A binder for this DNA-binding protein faces a mixed surface of helices and loops, where charged and polar groups lie among hydrophobic side chains. Covering it means displacing water, and any polar group buried along the way needs a new partner.

The target sequence: MNQKTLEDVIKTVRVAVVADVCGVSQRAIYKWMDNGKLPRTEYTGETNYAEKIALASNGLFSADAILTIGRNKTTTKKLMGVDS

The starting nanobody (VHH): EVQLVESGGGVVQPGGSLRLSCAASGFTISNYIMYWYRQAAGIERELIASIHNLGTLLYVKSVKGRFTISRDNSENTMYLQMNSLRAEDTGLYYCAKDNRLYDDDDDGDRPQKDYWGQGTLVTVSS

Backbone model:
């Protein structure tokens, strides 16, 4: 079983198309791919990039599937919480 | 000053047609990504269509084949031709202008505030 990464999704739709539909630079798209997740504002609902990428994919990826990928990039410090 | 004025909404029967207009001022419409959004009562505003400055047209599945975006550069106006209208198409329709950031040091981690007008109401009722 292979899990899709954000890089896989963006390369399938193509970087230039994602940048155009989201209204951001291609440099921002490369930063998203490097981070493996969309910007923090996407996960708070202050942007709708996942919806725009899903639109450009012609239904190949859902907005929810795209957001789920990014949730797997939680920082290690938060996951290591201390009970004491 | 950027201004977008939507018009052309009204009341139609199912199966009817409407043509919405988005008159733009303060910028040249063909140089920007432009969007159509709609908002039904009790539902969040949804993106339904886009026209890119490079000519690409995108539509959500629910409107694809029924709605058509076009623009008239001499009038600086974008249109949405809506055919085969259904009750679920009822809502407030907005056009929006992309506020693209040209500063490449930004990760896209700021709220993206498209500019849009007051909207035009479309009611599809039997």
């Amino acid at each position: 079983m292979n899990q899709k990464t954000l890089e896989d999704v963006i390369k399938t739709v193509r970087v230039a198309v994602v940048a155009d539909v989201c209204g951001v630079s291609q440099r921002a798209i490369y930063k998203w791919m490097d981070n493996g997740k969309l910007p923090r504002t996407e996960y708070t609902g202050e942007t709708n990039y996942a919806e725009k990428i899903a639109l450009a994919s012609n239904g190949l990826f859902s907005a929810d599937a795209i957001l789920t990928i990014g949730r797997n990039k939680t920082t290690t410090k938060k996951l290591m919480g201390v009970d004491s | 000053e950027v201004q977008l004025v939507e018009s052309g909404g009204g009341v139609v029967q199912p199966g009817g047609s409407l043509r919405l207009s988005c008159a733009a001022s303060g910028f040249t419409i063909s140089n920007y990504i432009m969007y159509w959004y709609r908002q039904a009562a009790g539902i969040e505003r949804e993106l339904i269509a886009s026209i890119h400055n490079l000519g690409t047209l995108l539509y959500v599945k629910s409107v694809k084949g029924r709605f058509t975006i076009s623009r008239d550069n001499s009038e600086n106006t974008m249109y949405l031709q809506m055919n085969s209208l259904r009750a679920e198409d009822t809502g407030l329709y907005y056009c929006a202008k992309d506020n693209r950031l040209y500063d490449d040091d930004d990760d896209g981690d700021r709220p993206q505030k498209d500019y849009w007008g007051q909207g035009t109401l479309v009611t599809v009722s039997s």

Numbering runs sequentially along each chain, not by an antibody scheme. Every structure and binding effect here is computed rather than measured. Each candidate is compared with the parent, the best design so far.

The first candidate carries D109W in the binder's CDR3. The starting design has no reliable pose, so D109 has no assignable contacts. Note: D109W is expected to weaken the complex. The variant cannot be placed either, leaving the loss unexplained.

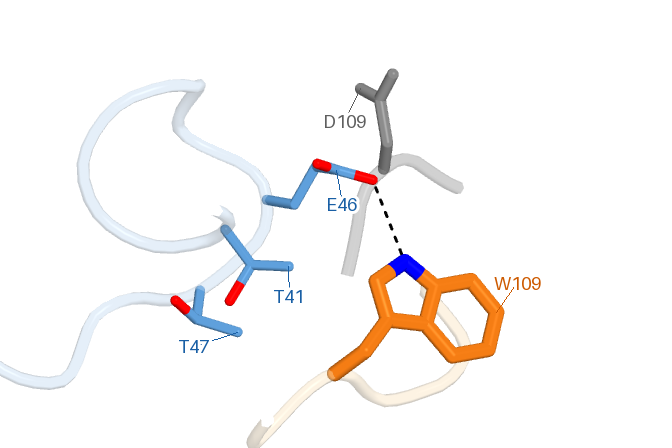
D109W near target T41, E46 and T47, with the old binder laid onto the new pose (old side chain gray, new orange, target residues blue). Dashes in these pictures mark polar contacts in a single prediction; the description keeps to bonds found in a majority of the models.

Q112V replaces a CDR3 glutamine whose partners are likewise unknown. The variant shows about the same predicted binding and still lacks a defined pose. The parent stays.

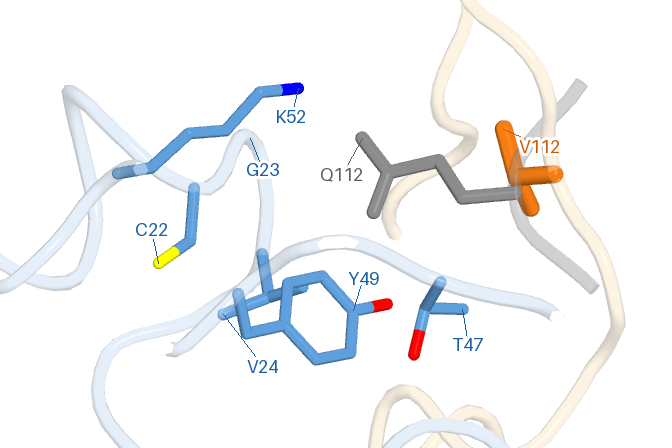
Q112V with target T47, Y49 and K52.

G108L puts leucine in place of a CDR3 glycine, also without known contacts. G108L vs. the parent in predicted binding: advantage to the parent. No dependable pose emerges to explain why.

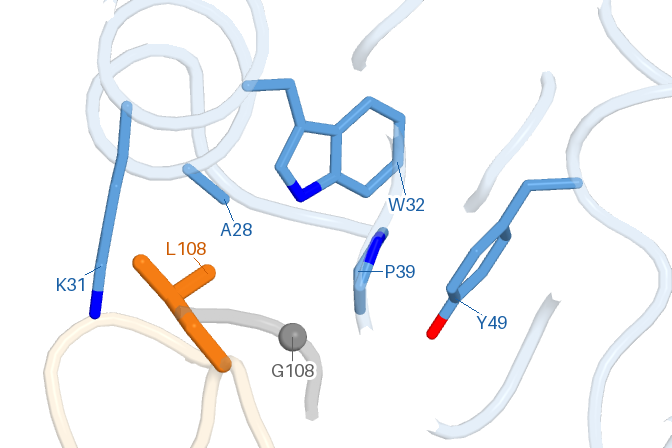
G108L with target K31, W32 and Y49.

The next candidate combines Y59H in CDR2 with P111T and D114L in CDR3, all at positions with no established contacts. As a result, predicted affinity is gained, and this becomes the parent. A credible pose appears: H59 grazes target L55, T111 hydrogen-bonds to and rests against target E46, and L114 makes no lasting contact. No single mutation can be credited.

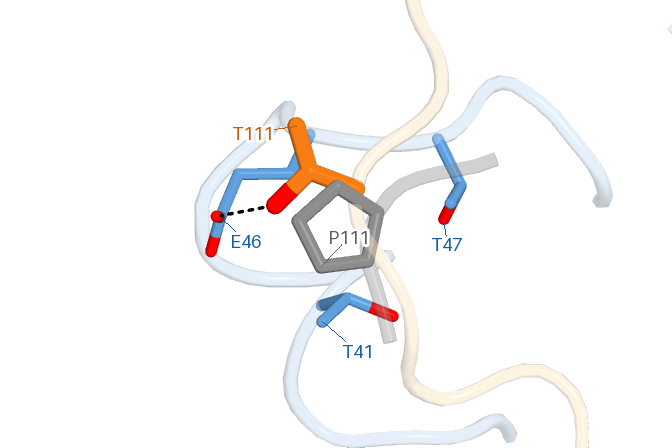
P111T with target T41, E46 and T47.

L54I, D107T and G108A come together. Binder L54 lies against target D20 and hydrogen-bonds to it through the backbone. D107 forms a salt bridge with target K31, and the D107 and G108 backbones bond to target W32 and Y49, respectively. Note: the trio is expected to weaken the complex greatly. The pose becomes uncertain. Losing the salt bridge may contribute, but the effects cannot be separated.

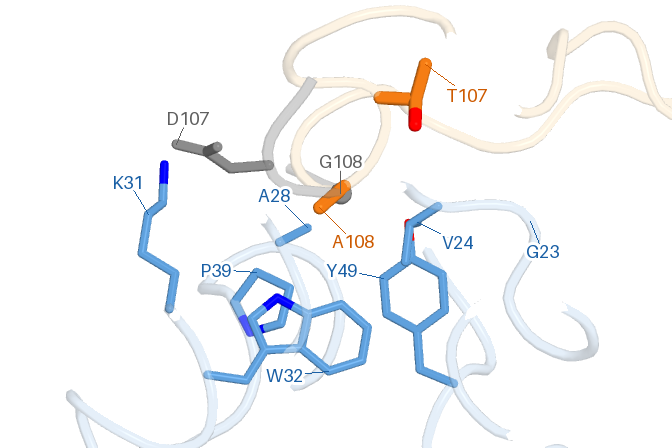
G108A and D107T with target K31, W32 and Y49.

H52Y, N53K and L101P alter CDR2 and CDR3. Binder H52 sits against target D20 and V21, N53 brushes D20, and L101 has no regular partner. The variant shows sharply reduced predicted binding and no reliable pose. Crowding near D20 or a proline distorting CDR3 could each be responsible.

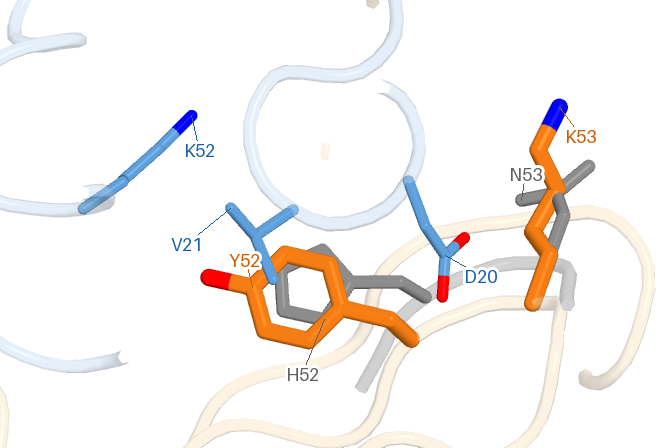
H52Y and N53K with target D20, V21 and K52.

Q112V returns on the current parent, where Q112 shares a backbone-to-backbone hydrogen bond with target E46. Q112V vs. the parent in predicted binding: advantage to the variant, which is carried forward. V112 keeps that bond and packs against target T47, while binder Y35 gains a hydrogen bond to target N48. Valine's preference for an extended backbone may suit this pairing. The earlier tie suggests that the benefit depends on the surrounding sequence.

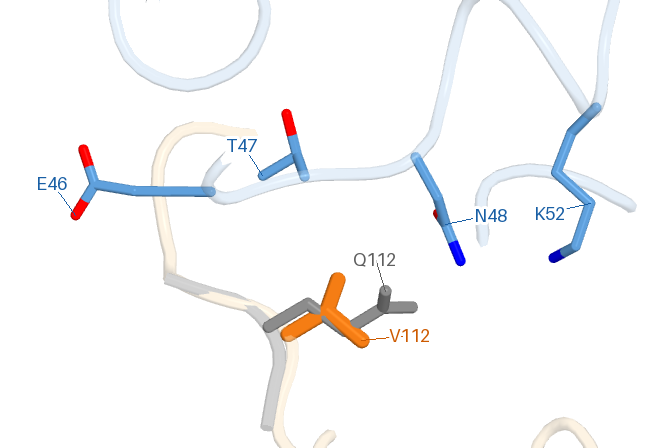
Q112V with target E46, T47 and N48.

T111P restores the original proline where threonine touches and hydrogen-bonds to target E46. As a result, much predicted affinity is gained, and the variant becomes the parent. P111 still packs against E46 without the bond. Binder H52 gains a hydrogen bond to target K52, and binder D107 settles against target K31. Proline probably holds CDR3 in a useful shape, which suggests that the earlier triple mutation succeeded despite P111T.

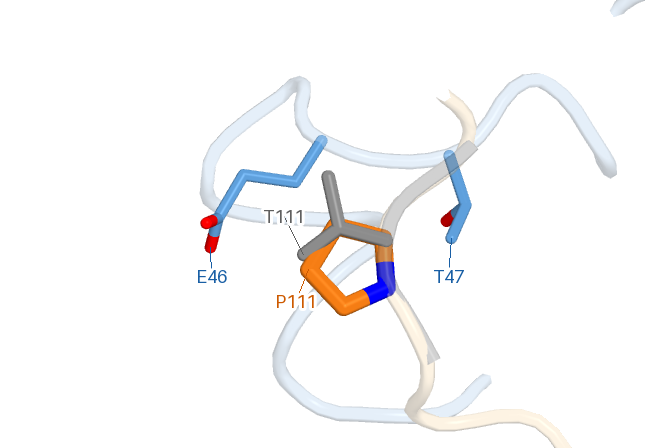
T111P with target E46 and T47.

R110E reverses the charge of a CDR3 residue that only skims target T47 and Y49. Note: R110E is expected to weaken the complex. E110 skims the same residues, but binder H52 and G55 lose hydrogen bonds to target K52 and D20, and binder Y102 leaves target V24. Another negative charge may unsettle this already acidic loop.

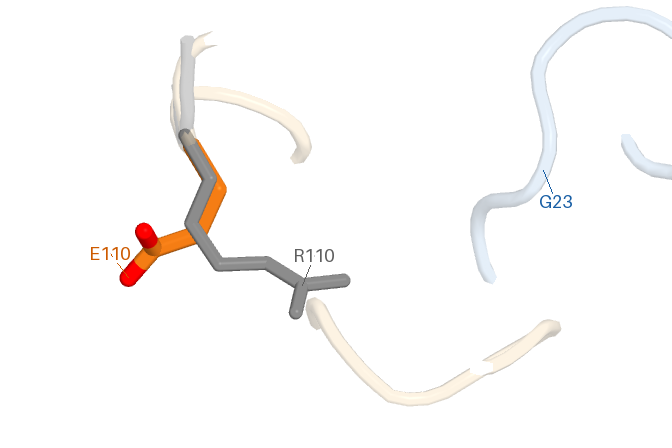
R110E with target G23.

Y35F removes the hydroxyl from a CDR1 tyrosine that hydrogen-bonds to target N48 and K52 and leans on K52. The variant shows greatly reduced predicted binding. F35 keeps the packing but neither bond. Binder H52 switches its hydrogen bond from K52 to the target V21 backbone, and binder G55 loses its bond to target D20. The hydroxyl appears to anchor a wider polar network.

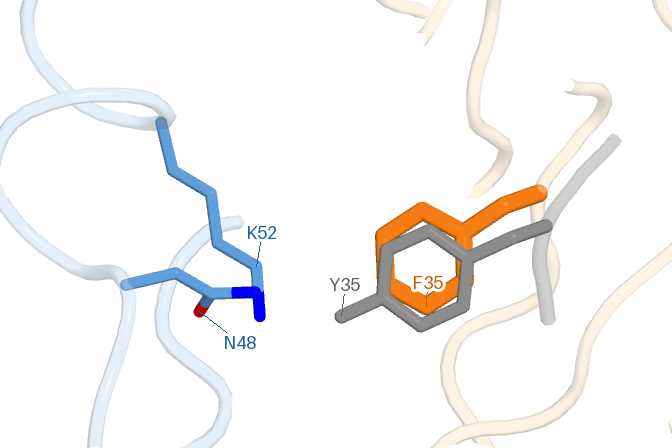
Y35F with target N48 and K52.

T56K changes a CDR2 threonine that nestles against target D20 and V21, bonding to D20 through both backbone and side chain. T56K vs. the parent in predicted binding: a large advantage to the parent. The variant cannot be placed reliably. Although its charge complements D20, lysine probably cannot reproduce threonine's close fit.

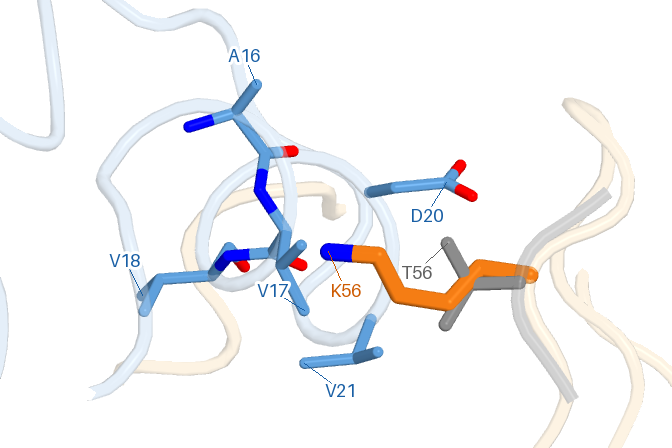
T56K laid onto the earlier design's pose, with target V17, D20 and V21.

T56V keeps that threonine's shape but swaps the hydroxyl serving target D20 for a methyl. As a result, much predicted affinity is lost. V56 retains the backbone bond and packs against target V17, D20 and V21, yet the side-chain bond disappears, and binder H52, Y102 and D107 also lose contacts. Together, the substitutions suggest that this position needs a short hydrogen-bond donor.

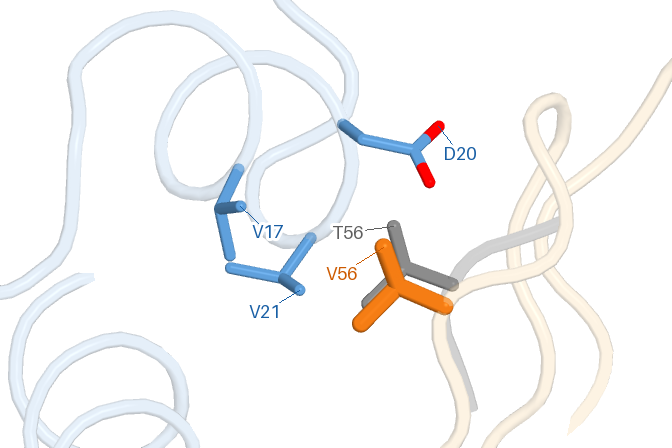
T56V with target V17, D20 and V21.

G108F adds an aromatic ring to the glycine whose backbone bonds to target Y49. Note: G108F is expected to weaken the complex severely. F108 finds no stable contact, binder Y102 leaves target V24 and S25, and target K52 loses its bond with binder H52 while the like-charged binder R100 draws near. The loop probably rearranges to accommodate the ring.

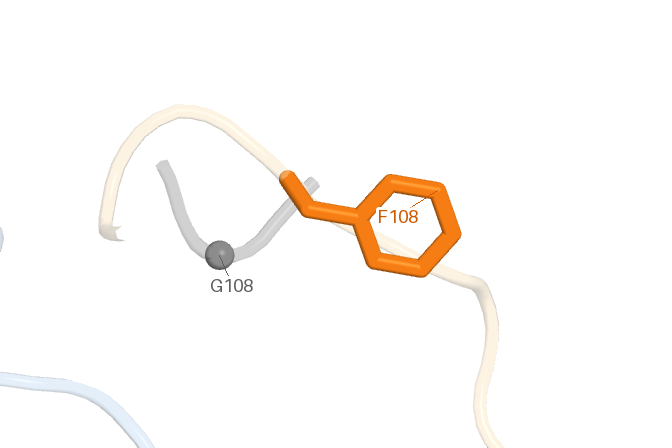
G108F, with the old binder laid onto the new pose and no target residue close enough to draw.

P111Y replaces the proline resting on target E46. The variant shows much lower predicted binding. Y111 still meets E46, but binder Y35, H52 and G55 lose hydrogen bonds to target N48, K52 and D20. Binder R100 now lies against target Y49, near the positive K52. With threonine also inferior here, proline's backbone constraint seems to matter more than contact alone.

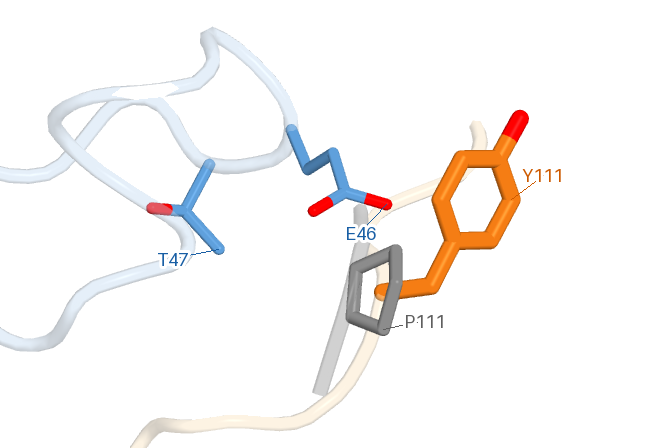
P111Y with target E46 and T47.

Y35E, G108W and D109L are combined. Binder Y35 bonds to target N48 and K52, while the G108 and D109 backbones bond to target Y49 and T41. This candidate vs. the parent in predicted binding: a wide advantage to the parent. Both backbone bonds survive, E35 forms a salt bridge with K52, W108 covers target V24, A28, K31 and P39, and L109 touches P39. However, binder R100 trades its bond to the target C22 backbone for one to N48, and binder D107 loses its K31 packing and its bond to target W32. The new contacts apparently do not repay those displaced, though no one mutation can be blamed.

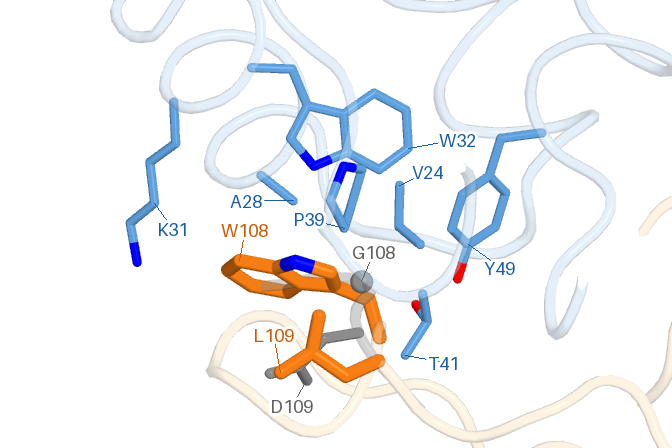
G108W and D109L with target V24, A28, K31, P39, T41 and Y49.

N99D, Y102L and V112Q all fall in CDR3. N99 has no persistent partner, Y102 covers target V24 and S25, and V112 engages target E46 and T47. As a result of these mutations, predicted affinity is lost. D99 stays unengaged, L102 reaches only V24, and Q112 keeps only the E46 backbone bond. Binder Y35, H52 and G55 also lose hydrogen bonds. Undoing Q112V plausibly explains part of the loss.

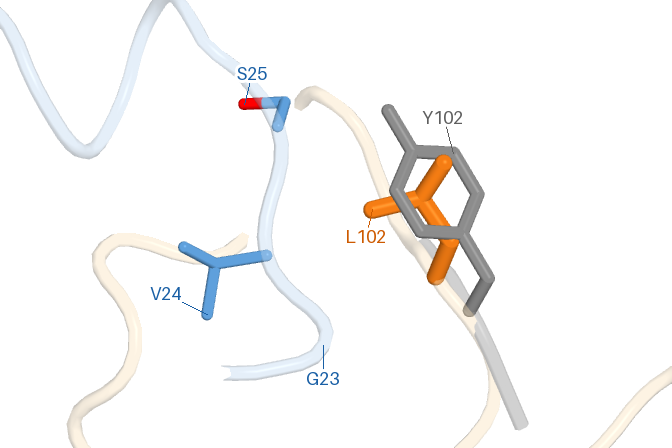
Y102L with target G23, V24 and S25.

L58E introduces a carboxylate where a CDR2 leucine sits among target V21, K52, L55 and A56. The variant shows far weaker predicted binding and no trustworthy pose. Burying a charge in this largely nonpolar patch probably costs more than pairing with K52 could return.

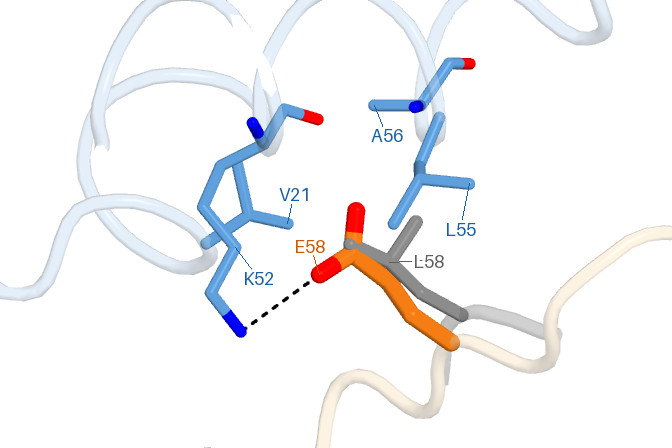
L58E with target V21, K52, L55 and A56.

The best design overall is the parent established by T111P. It differs from the start by Y59H, Q112V and D114L, has a confidently modelled interface, and is predicted to bind far better.

Its sequence: EVQLVESGGGVVQPGGSLRLSCAASGFTISNYIMYWYRQAAGIERELIASIHNLGTLLHVKSVKGRFTISRDNSENTMYLQMNSLRAEDTGLYYCAKDNRLYDDDDDGDRPVKLYWGQGTLVTVSS

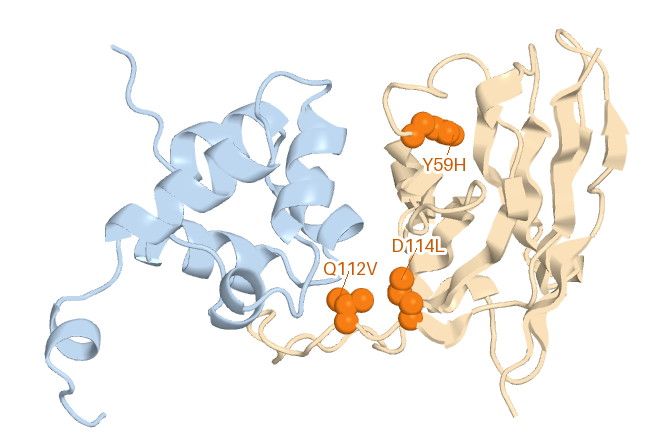
The final complex, with the target pale blue, the binder pale orange and side chains that differ from the start as orange spheres.

The predictions favor a binder whose CDR2 backbone, from N53 to T56, gathers around target D20, with a small hydroxyl-bearing side chain at 56. They favor a hydrophobic leucine at 58 against target V21, L55 and A56, a tyrosine at 35 bonding to target N48 and K52, and a histidine at 52 that also engages K52.

In CDR3, they favor keeping R100 bonded to target C22 and Y49, aromatic Y102 over target V24 and S25, and acidic D107 beside target K31. Glycine at 108, proline at 111 and valine at 112 appear to shape a loop that makes many of its bonds through the backbone. They disfavor bulk at 108, charge at 56 or 58, glutamate at 110, and removal of the hydroxyl at 35 or 56. Added packing brings no predicted benefit in these candidates when it comes at the expense of that polar network.